A lysine is the only residue that a helix contributes to this site on the bacterial mRNA interferase MqsR. The rest of the site is made of strands and loops, which mix hydrophobic side chains with polar and charged ones. The binder is a 67-residue minibinder. All structures and changes in binding described here come from a computational model assessing predicted interfaces, and none is measured.

Target sequence: MEKNKPHCPLQRVKELISEGRFNMTKTATASAAALDFTEEAVMQELLALNRGEFYKSMTTYNNHKVWQDVYRHASAVGMLYVKLTVIEDVLLVSFKELKNDLS

Starting binder sequence: ERFRYYFFSDESVFEYNLTEEEIELFLRVARRRGLEVRRLSSNFFDLGGVREFRRAYREFRRELRER

Predicted starting complex, target first:
Amino acid sequence: MEKNKPHCPLQRVKELISEGRFNMTKTATASAAALDFTEEAVMQELLALNRGEFYKSMTTYNNHKVWQDVYRHASAVGMLYVKLTVIEDVLLVSFKELKNDLS
Amino acid sequence: ERFRYYFFSDESVFEYNLTEEEIELFLRVARRRGLEVRRLSSNFFDLGGVREFRRAYREFRRELRER
Repeated sequence: MEKNKPHCPLQRVKELISEGRFNMTKTATASAAALDFTEEAVMQELLALNRGEFYKSMTTYNNHKVWQDVYRHASAVGMLYVKLTVIEDVLLVSFKELKNDLS
Repeated sequence: ERFRYYFFSDESVFEYNLTEEEIELFLRVARRRGLEVRRLSSNFFDLGGVREFRRAYREFRRELRER
């Protein structure tokens, strides 16, 4: 399922990150490391997100209750595909180079 | 008392309402099967593989019925 509004307001995402309430999946960690981002640098990119970079919110095929917010973020290394969810803490699910075939 | 537990993979999110005893049994089953299940916080887990997770969960449910 998809929708055109963030499931978690960006201001709230940034508040949680600033409070240290932030985790990354193993896949997001590996992708960020491949782009030479430390966890701290990833957090700084998330704090630099703006509302205009929001792309969509989506659920997975197997679960329609958990929404994941997707941003197309302009960074110093190029455009990034950023996917995160907030149930309790911010969980970064994807942090990778935006390619033409990513939706 | 039941709590909601979340298991994240690249392409799937699984959520289950389990007691503390049930989650501990599941984690023992997962460990026995060599499933990589990384705790991110109290009720949140990161998975190494969806197929093996599904198999471990079925085994866990089977063991639960037998108790």

In the starting design, the binder's first strand lays Tyr6 on target Val66 and Ile87, and Phe8 on target Thr85 and Leu91. Its second strand meets the target's Asn62 to Val66 loop through Val13 and Glu15, and its third places Phe44 against target Ile87 and Glu88. The helical lysine, target Lys26, forms a salt bridge with binder Glu36. Every swap is made in the binder and compared with the best design so far, initially this one.

In trial 1, Phe8Trp + Glu15Leu is predicted to weaken binding greatly. The model finds no reliable pose, so no new contacts can be described. Tryptophan may be too large for the place Phe8 holds on target Thr85 and Leu91, and leucine cannot make the side-chain hydrogen bond that Glu15 forms with target Asn63. Either could be responsible, and neither is kept.

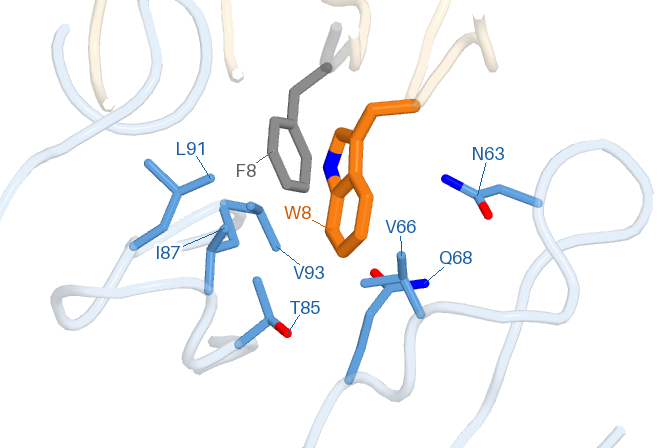
Phe8Trp near target Thr85, Ile87 and Leu91, with the old side chain in gray, the new one in orange and target residues in blue. Dashes in these pictures mark polar contacts in a single prediction; the text goes by what most predictions agree on, which may be fewer bonds.

Trial 2, Phe8Met alone, ranks lower than the starting design and is dropped. Again the binder cannot be placed with confidence. Methionine is hydrophobic but more flexible than phenylalanine, and in this background it may anchor the first strand less firmly on target Thr85 and Leu91.

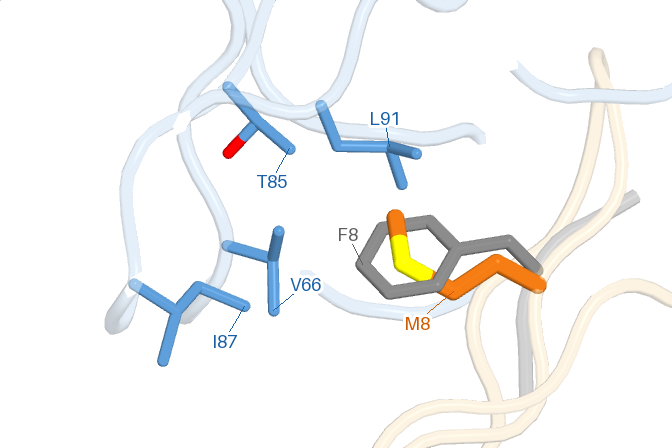
Phe8Met with target Val66, Thr85, Ile87 and Leu91.

With Glu1Gln, in trial 3, predicted affinity is essentially unchanged. Neither side chain makes a lasting contact with the target, so the charge at this end of the binder seems to matter little. Glu1 stays.

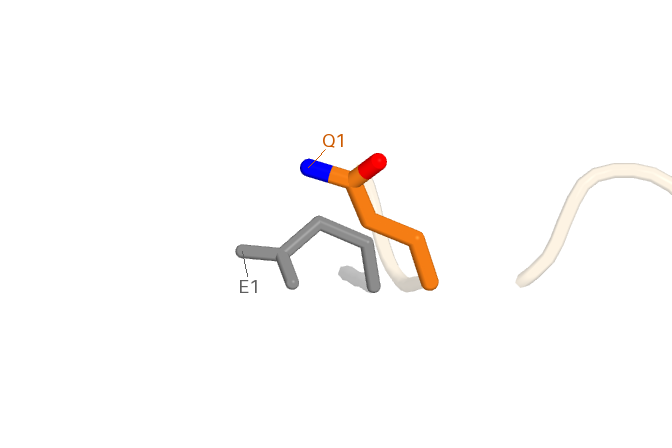
Glu1Gln, with no target residue near enough to be drawn.

Phe44Trp, in trial 4, is inferior by the score and is not kept. Phenylalanine rests on target Ile87 and Glu88, whereas tryptophan touches Val66 and Ile87. Binder Glu11 gains a salt bridge with target Lys83, without a net benefit. The larger ring may fit less comfortably beside the loop that carries Ile87.

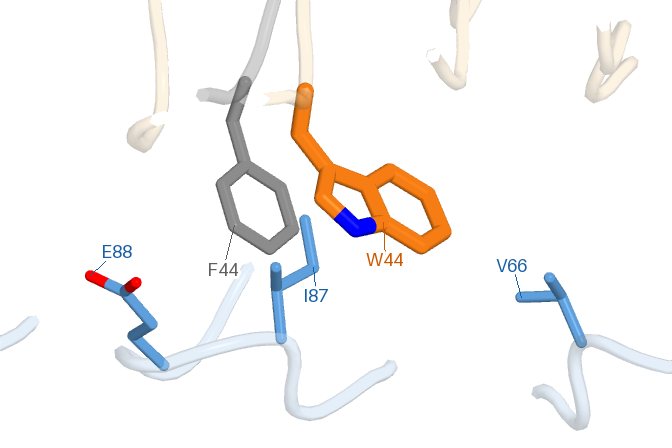
Phe44Trp with target Val66, Ile87 and Glu88.

Phe44Ile, in trial 5, is superior by the score and becomes the best design so far. Isoleucine keeps the packing on target Ile87 and gives up Glu88, while binder Arg54 gains a hydrogen bond to target Asn62. Taken with the tryptophan result, this suggests that a compact aliphatic partner suits Ile87 better than a ring does. Branching at the beta carbon also tends to favor strands.

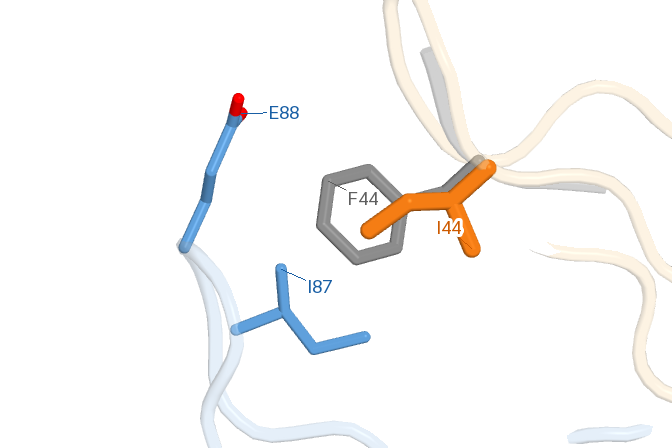
Phe44Ile with target Ile87 and Glu88.

Trial 6 makes Val13Ile, and predicted affinity is lower. Isoleucine retains valine's packing on target Asn63 and Val66 and also reaches Gln68, while binder Phe8 picks up target Thr25. The added contacts do not explain the decline, although the extra carbon may crowd the second strand against the target loop. Valine is retained.

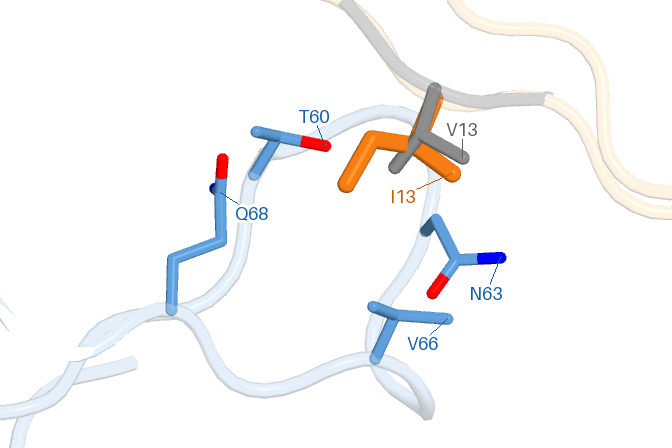
Val13Ile with target Thr60, Asn63, Val66 and Gln68.

Val13Gln, in trial 7, ranks far lower and is discarded. Glutamine packs on target Thr60, Asn63 and Val66, and hydrogen bonds to Gln68 and the backbone of Val66, while its own backbone bonds to Asn62. The surroundings shift: binder Phe8 trades target Val93 for Val66, binder Asp10 engages target Thr27 and Lys83, and the Arg54 hydrogen bond disappears. The new bonds may not repay the cost of fitting a longer, polar side chain into valine's space.

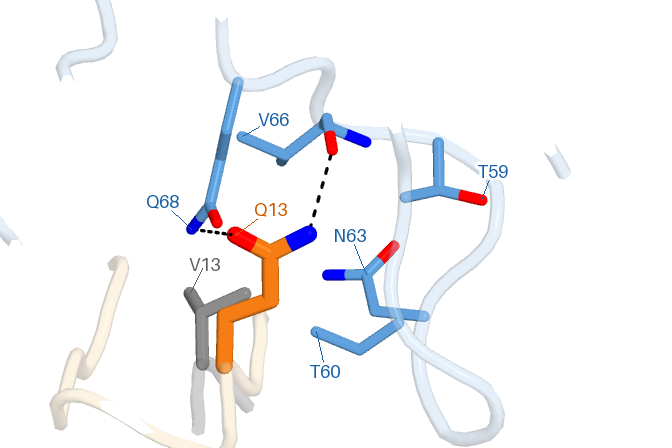
Val13Gln with target Thr60, Asn63, Val66 and Gln68.

In trial 8, Asp10Met + Glu15Arg is expected to reduce affinity, and the pair is not adopted. Methionine, like aspartate, only grazes target Thr27. Arginine loses the hydrogen bond to target Asn63 and lies against Lys65, placing positive charges together, although binder Arg4 moves away from that same lysine. Position 15 is the likelier cause, but the swaps are not tested separately.

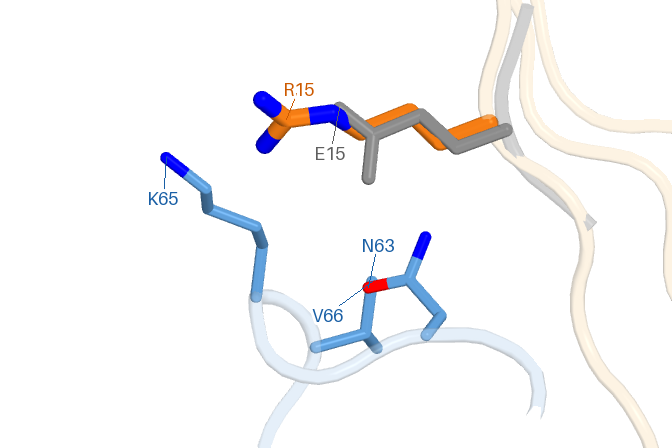
Glu15Arg with target Asn63, Lys65 and Val66.

Glu15Ser, in trial 9, ranks about level with the best design so far, which keeps its glutamate. Serine preserves the hydrogen bond to target Asn63. A negative charge therefore appears dispensable here, even with target Lys65 nearby.

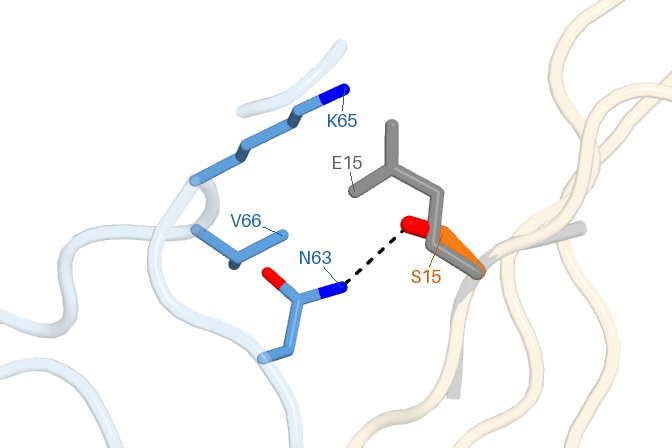
Glu15Ser with target Asn63, Lys65 and Val66.

Trial 10, Phe8Tyr, is predicted to weaken binding and is set aside. In the current design, Phe8 covers target Thr85, Ile87, Leu91 and Val93. Tyrosine keeps Leu91 and Val93 but leaves Thr85 and Ile87 for Thr25. Its hydroxyl finds no hydrogen bond to the target, and may push the ring off center on this largely hydrophobic patch.

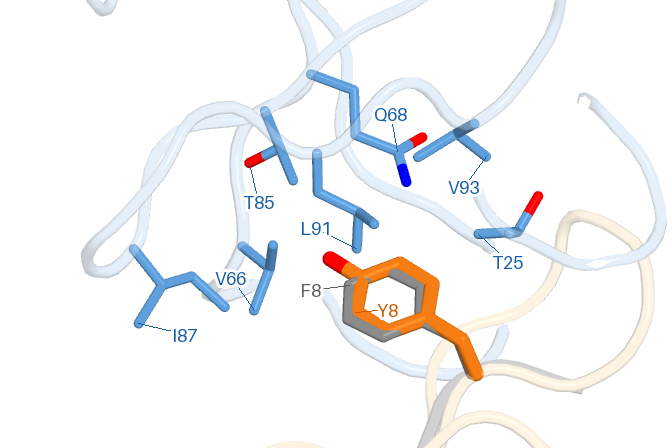
Phe8Tyr with target Thr25, Thr85, Ile87, Leu91 and Val93.

Phe8Met + Gly48Glu, in trial 11, is expected to enhance affinity, and both swaps are carried forward. Methionine packs on target Thr85, Ile87 and Leu91, leaving Val93 to binder Asp10. Gly48 has no stable contact, whereas glutamate lies along target Lys26 and forms a salt bridge with it. The backbones of binder Ser9 and Asp10 gain hydrogen bonds to target Gln68 and Lys83, respectively. In exchange, binder Glu11 loses a salt bridge with target Lys96, and binder Phe14 and Arg54 lose their contacts with target Asn62.

Because Phe8Met alone ranks lower in trial 2, the new salt bridge is a tempting explanation. That trial lacks Ile44, however, and Gly48Glu is never tried alone, so the gain can be assigned only to the pair.

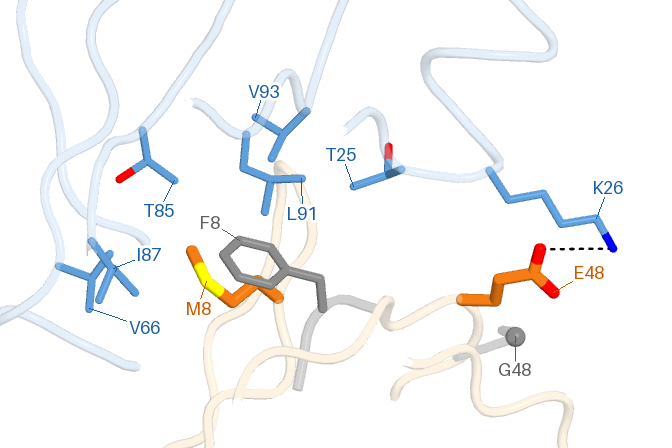
Phe8Met + Gly48Glu with target Lys26, Thr85, Ile87, Leu91 and Val93.

Glu15His, in trial 12, makes no appreciable difference to predicted affinity and is not taken up. Histidine hydrogen bonds to target Asn63, as glutamate and serine do. The position seems to accept quite different shapes when that bond survives.

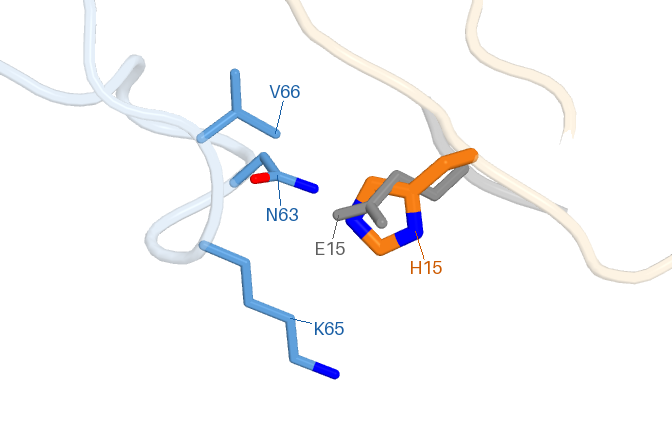
Glu15His with target Asn63, Lys65 and Val66.

In trial 13, Ser12Asp is inferior by the score, so serine stays. Serine only brushes target Thr60 and Asn62, while aspartate packs on and hydrogen bonds to both. Binder Glu11 also gains contacts with target Gln68, Lys83 and Val93. However, binder Met8 comes off target Thr85 and Ile87, and the bond from binder Ser9 to target Gln68 is lost. The new polar contacts seem to come at the expense of the first strand's seating.

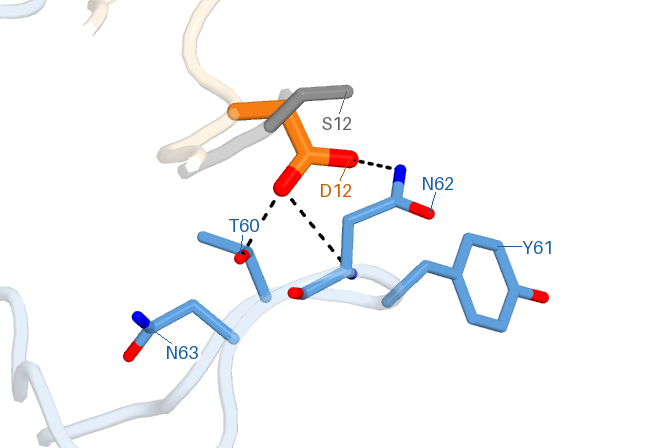
Ser12Asp with target Thr60, Tyr61, Asn62 and Asn63.

Trial 14 repeats Val13Ile, now alongside Met8 and Glu48, and predicted affinity is much lower. Isoleucine keeps valine's contacts and adds packing on target Thr60 and a backbone bond to Asn63. Meanwhile, binder Met8 loses target Thr85, and the backbone bonds of binder Ser9 and Asp10 break. As in trials 6 and 7, a side chain larger than valine touches more of the target yet ranks lower, which suggests a tight limit on size. Valine remains.

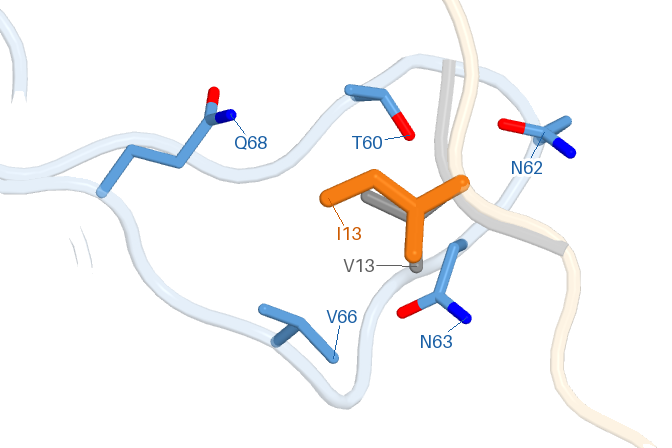
Val13Ile with target Thr60, Asn62, Asn63, Val66 and Gln68.

Glu15Arg + Glu36Gln, in trial 15, is predicted to weaken binding sharply and is dropped. Arginine again exchanges the hydrogen bond to target Asn63 for a position against Lys65. Glutamine, being neutral, loses the salt bridge with target Lys26 and makes no lasting contact, although binder Asp46 now packs on that lysine. Each swap removes a negative charge near a target lysine, and their shares in the decline cannot be separated.

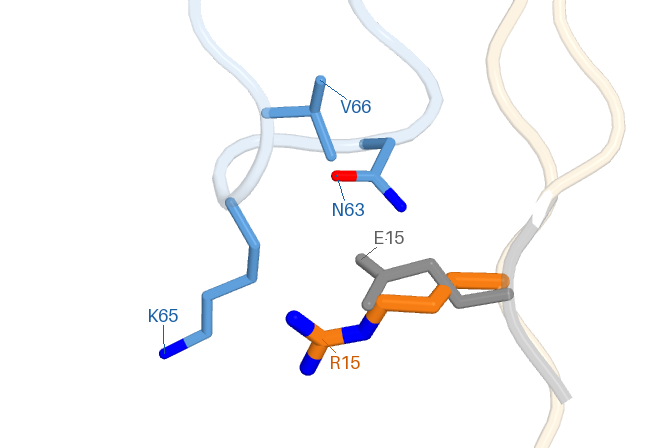
Glu15Arg with target Asn63, Lys65 and Val66.

Ser12Ala, in trial 16, ranks higher and enters the best design so far. Alanine makes only glancing contact with target Thr60, Tyr61 and Asn62. The backbone of neighboring binder Val13 gains a hydrogen bond to target Thr60, while that of binder Asp10 loses its bond to target Lys83. Together with the aspartate result, this suggests that a small, nonpolar side chain lets the second strand settle against the target loop.

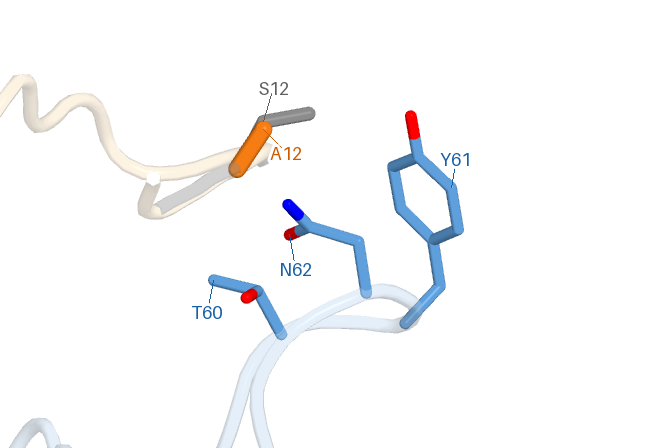
Ser12Ala with target Thr60, Tyr61 and Asn62.

With Arg54Val, in trial 17, the ranking hardly moves, and arginine is left in place. By this stage Arg54, on the binder's second helix, merely skims target Tyr61 and Asn62, and valine makes no persistent contact. There appears to be little to lose here.

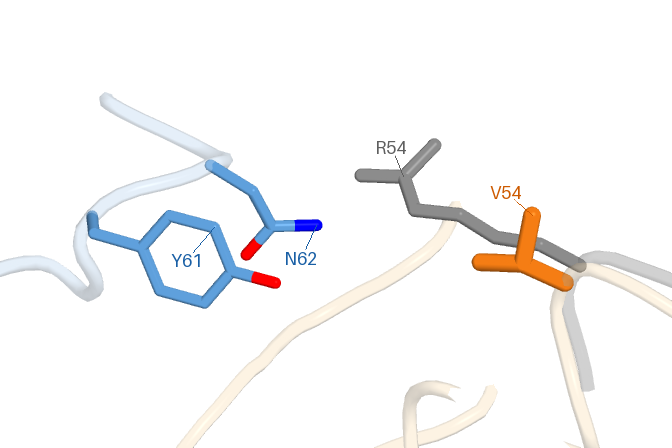
Arg54Val with target Tyr61 and Asn62.

In trial 18, Tyr6Asp + Asp10Val is far inferior by the score and is not kept. No dependable pose emerges. The pair replaces the ring that covers target Val66 and Ile87 with a short, charged side chain, and also alters the residue resting on target Val93. Losing that hydrophobic cover is a plausible cause, but neither swap is isolated.

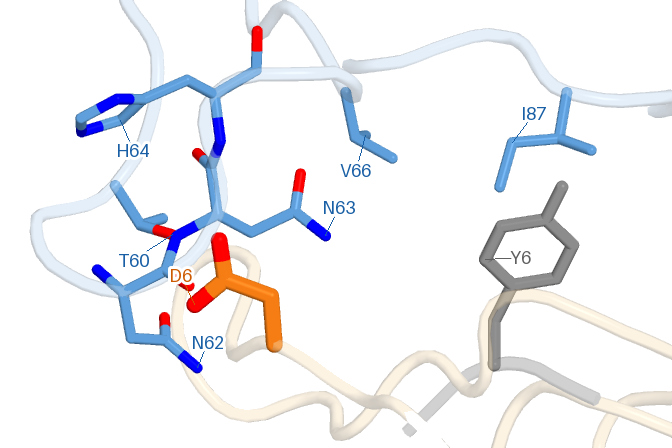
Tyr6Asp, overlaid on the earlier design's pose, with target Asn63, His64, Val66 and Ile87.

The best design overall is that of trial 16, carrying Phe8Met + Ser12Ala + Phe44Ile + Gly48Glu. It ranks far higher than the starting design, and its interface is predicted with confidence.

Final binder sequence: ERFRYYFMSDEAVFEYNLTEEEIELFLRVARRRGLEVRRLSSNIFDLEGVREFRRAYREFRRELRER

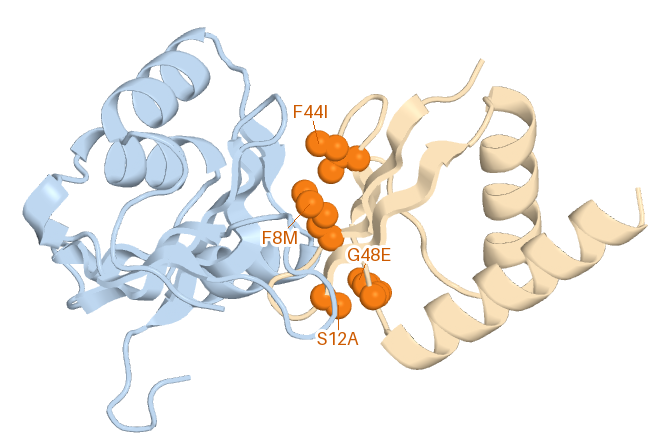
The whole final complex, with the target in pale blue, the binder in pale orange and the side chains that differ from the start as orange spheres.

For this site on MqsR, the predictions favor closely fitted hydrophobic side chains over target Val66, Thr85, Ile87 and Leu91. Binder Tyr6, Met8 and Ile44 supply them, with Leu40 also on Leu91. Position 44 prefers isoleucine to an aromatic ring. At position 8, phenylalanine is preferred to tyrosine, and methionine is supported only in the company of Ile44 and Glu48.

Along the target's Thr60 to Val66 stretch, the predictions favor small side chains and backbone hydrogen bonds, with alanine at binder position 12 and valine at 13. Position 15 accepts glutamate, serine or histidine, each bonding to target Asn63. Target Lys26 is best met by acidic residues, with binder Glu36 and Glu48 pairing with its charge and Asp46 bonding to its backbone.

The swaps to avoid are those that enlarge position 13 or put aspartate at 12, even though they add contacts. On the weaker evidence of paired swaps, the predictions also disfavor arginine beside target Lys65, removal of the charge at binder position 36, and aspartate in place of binder Tyr6.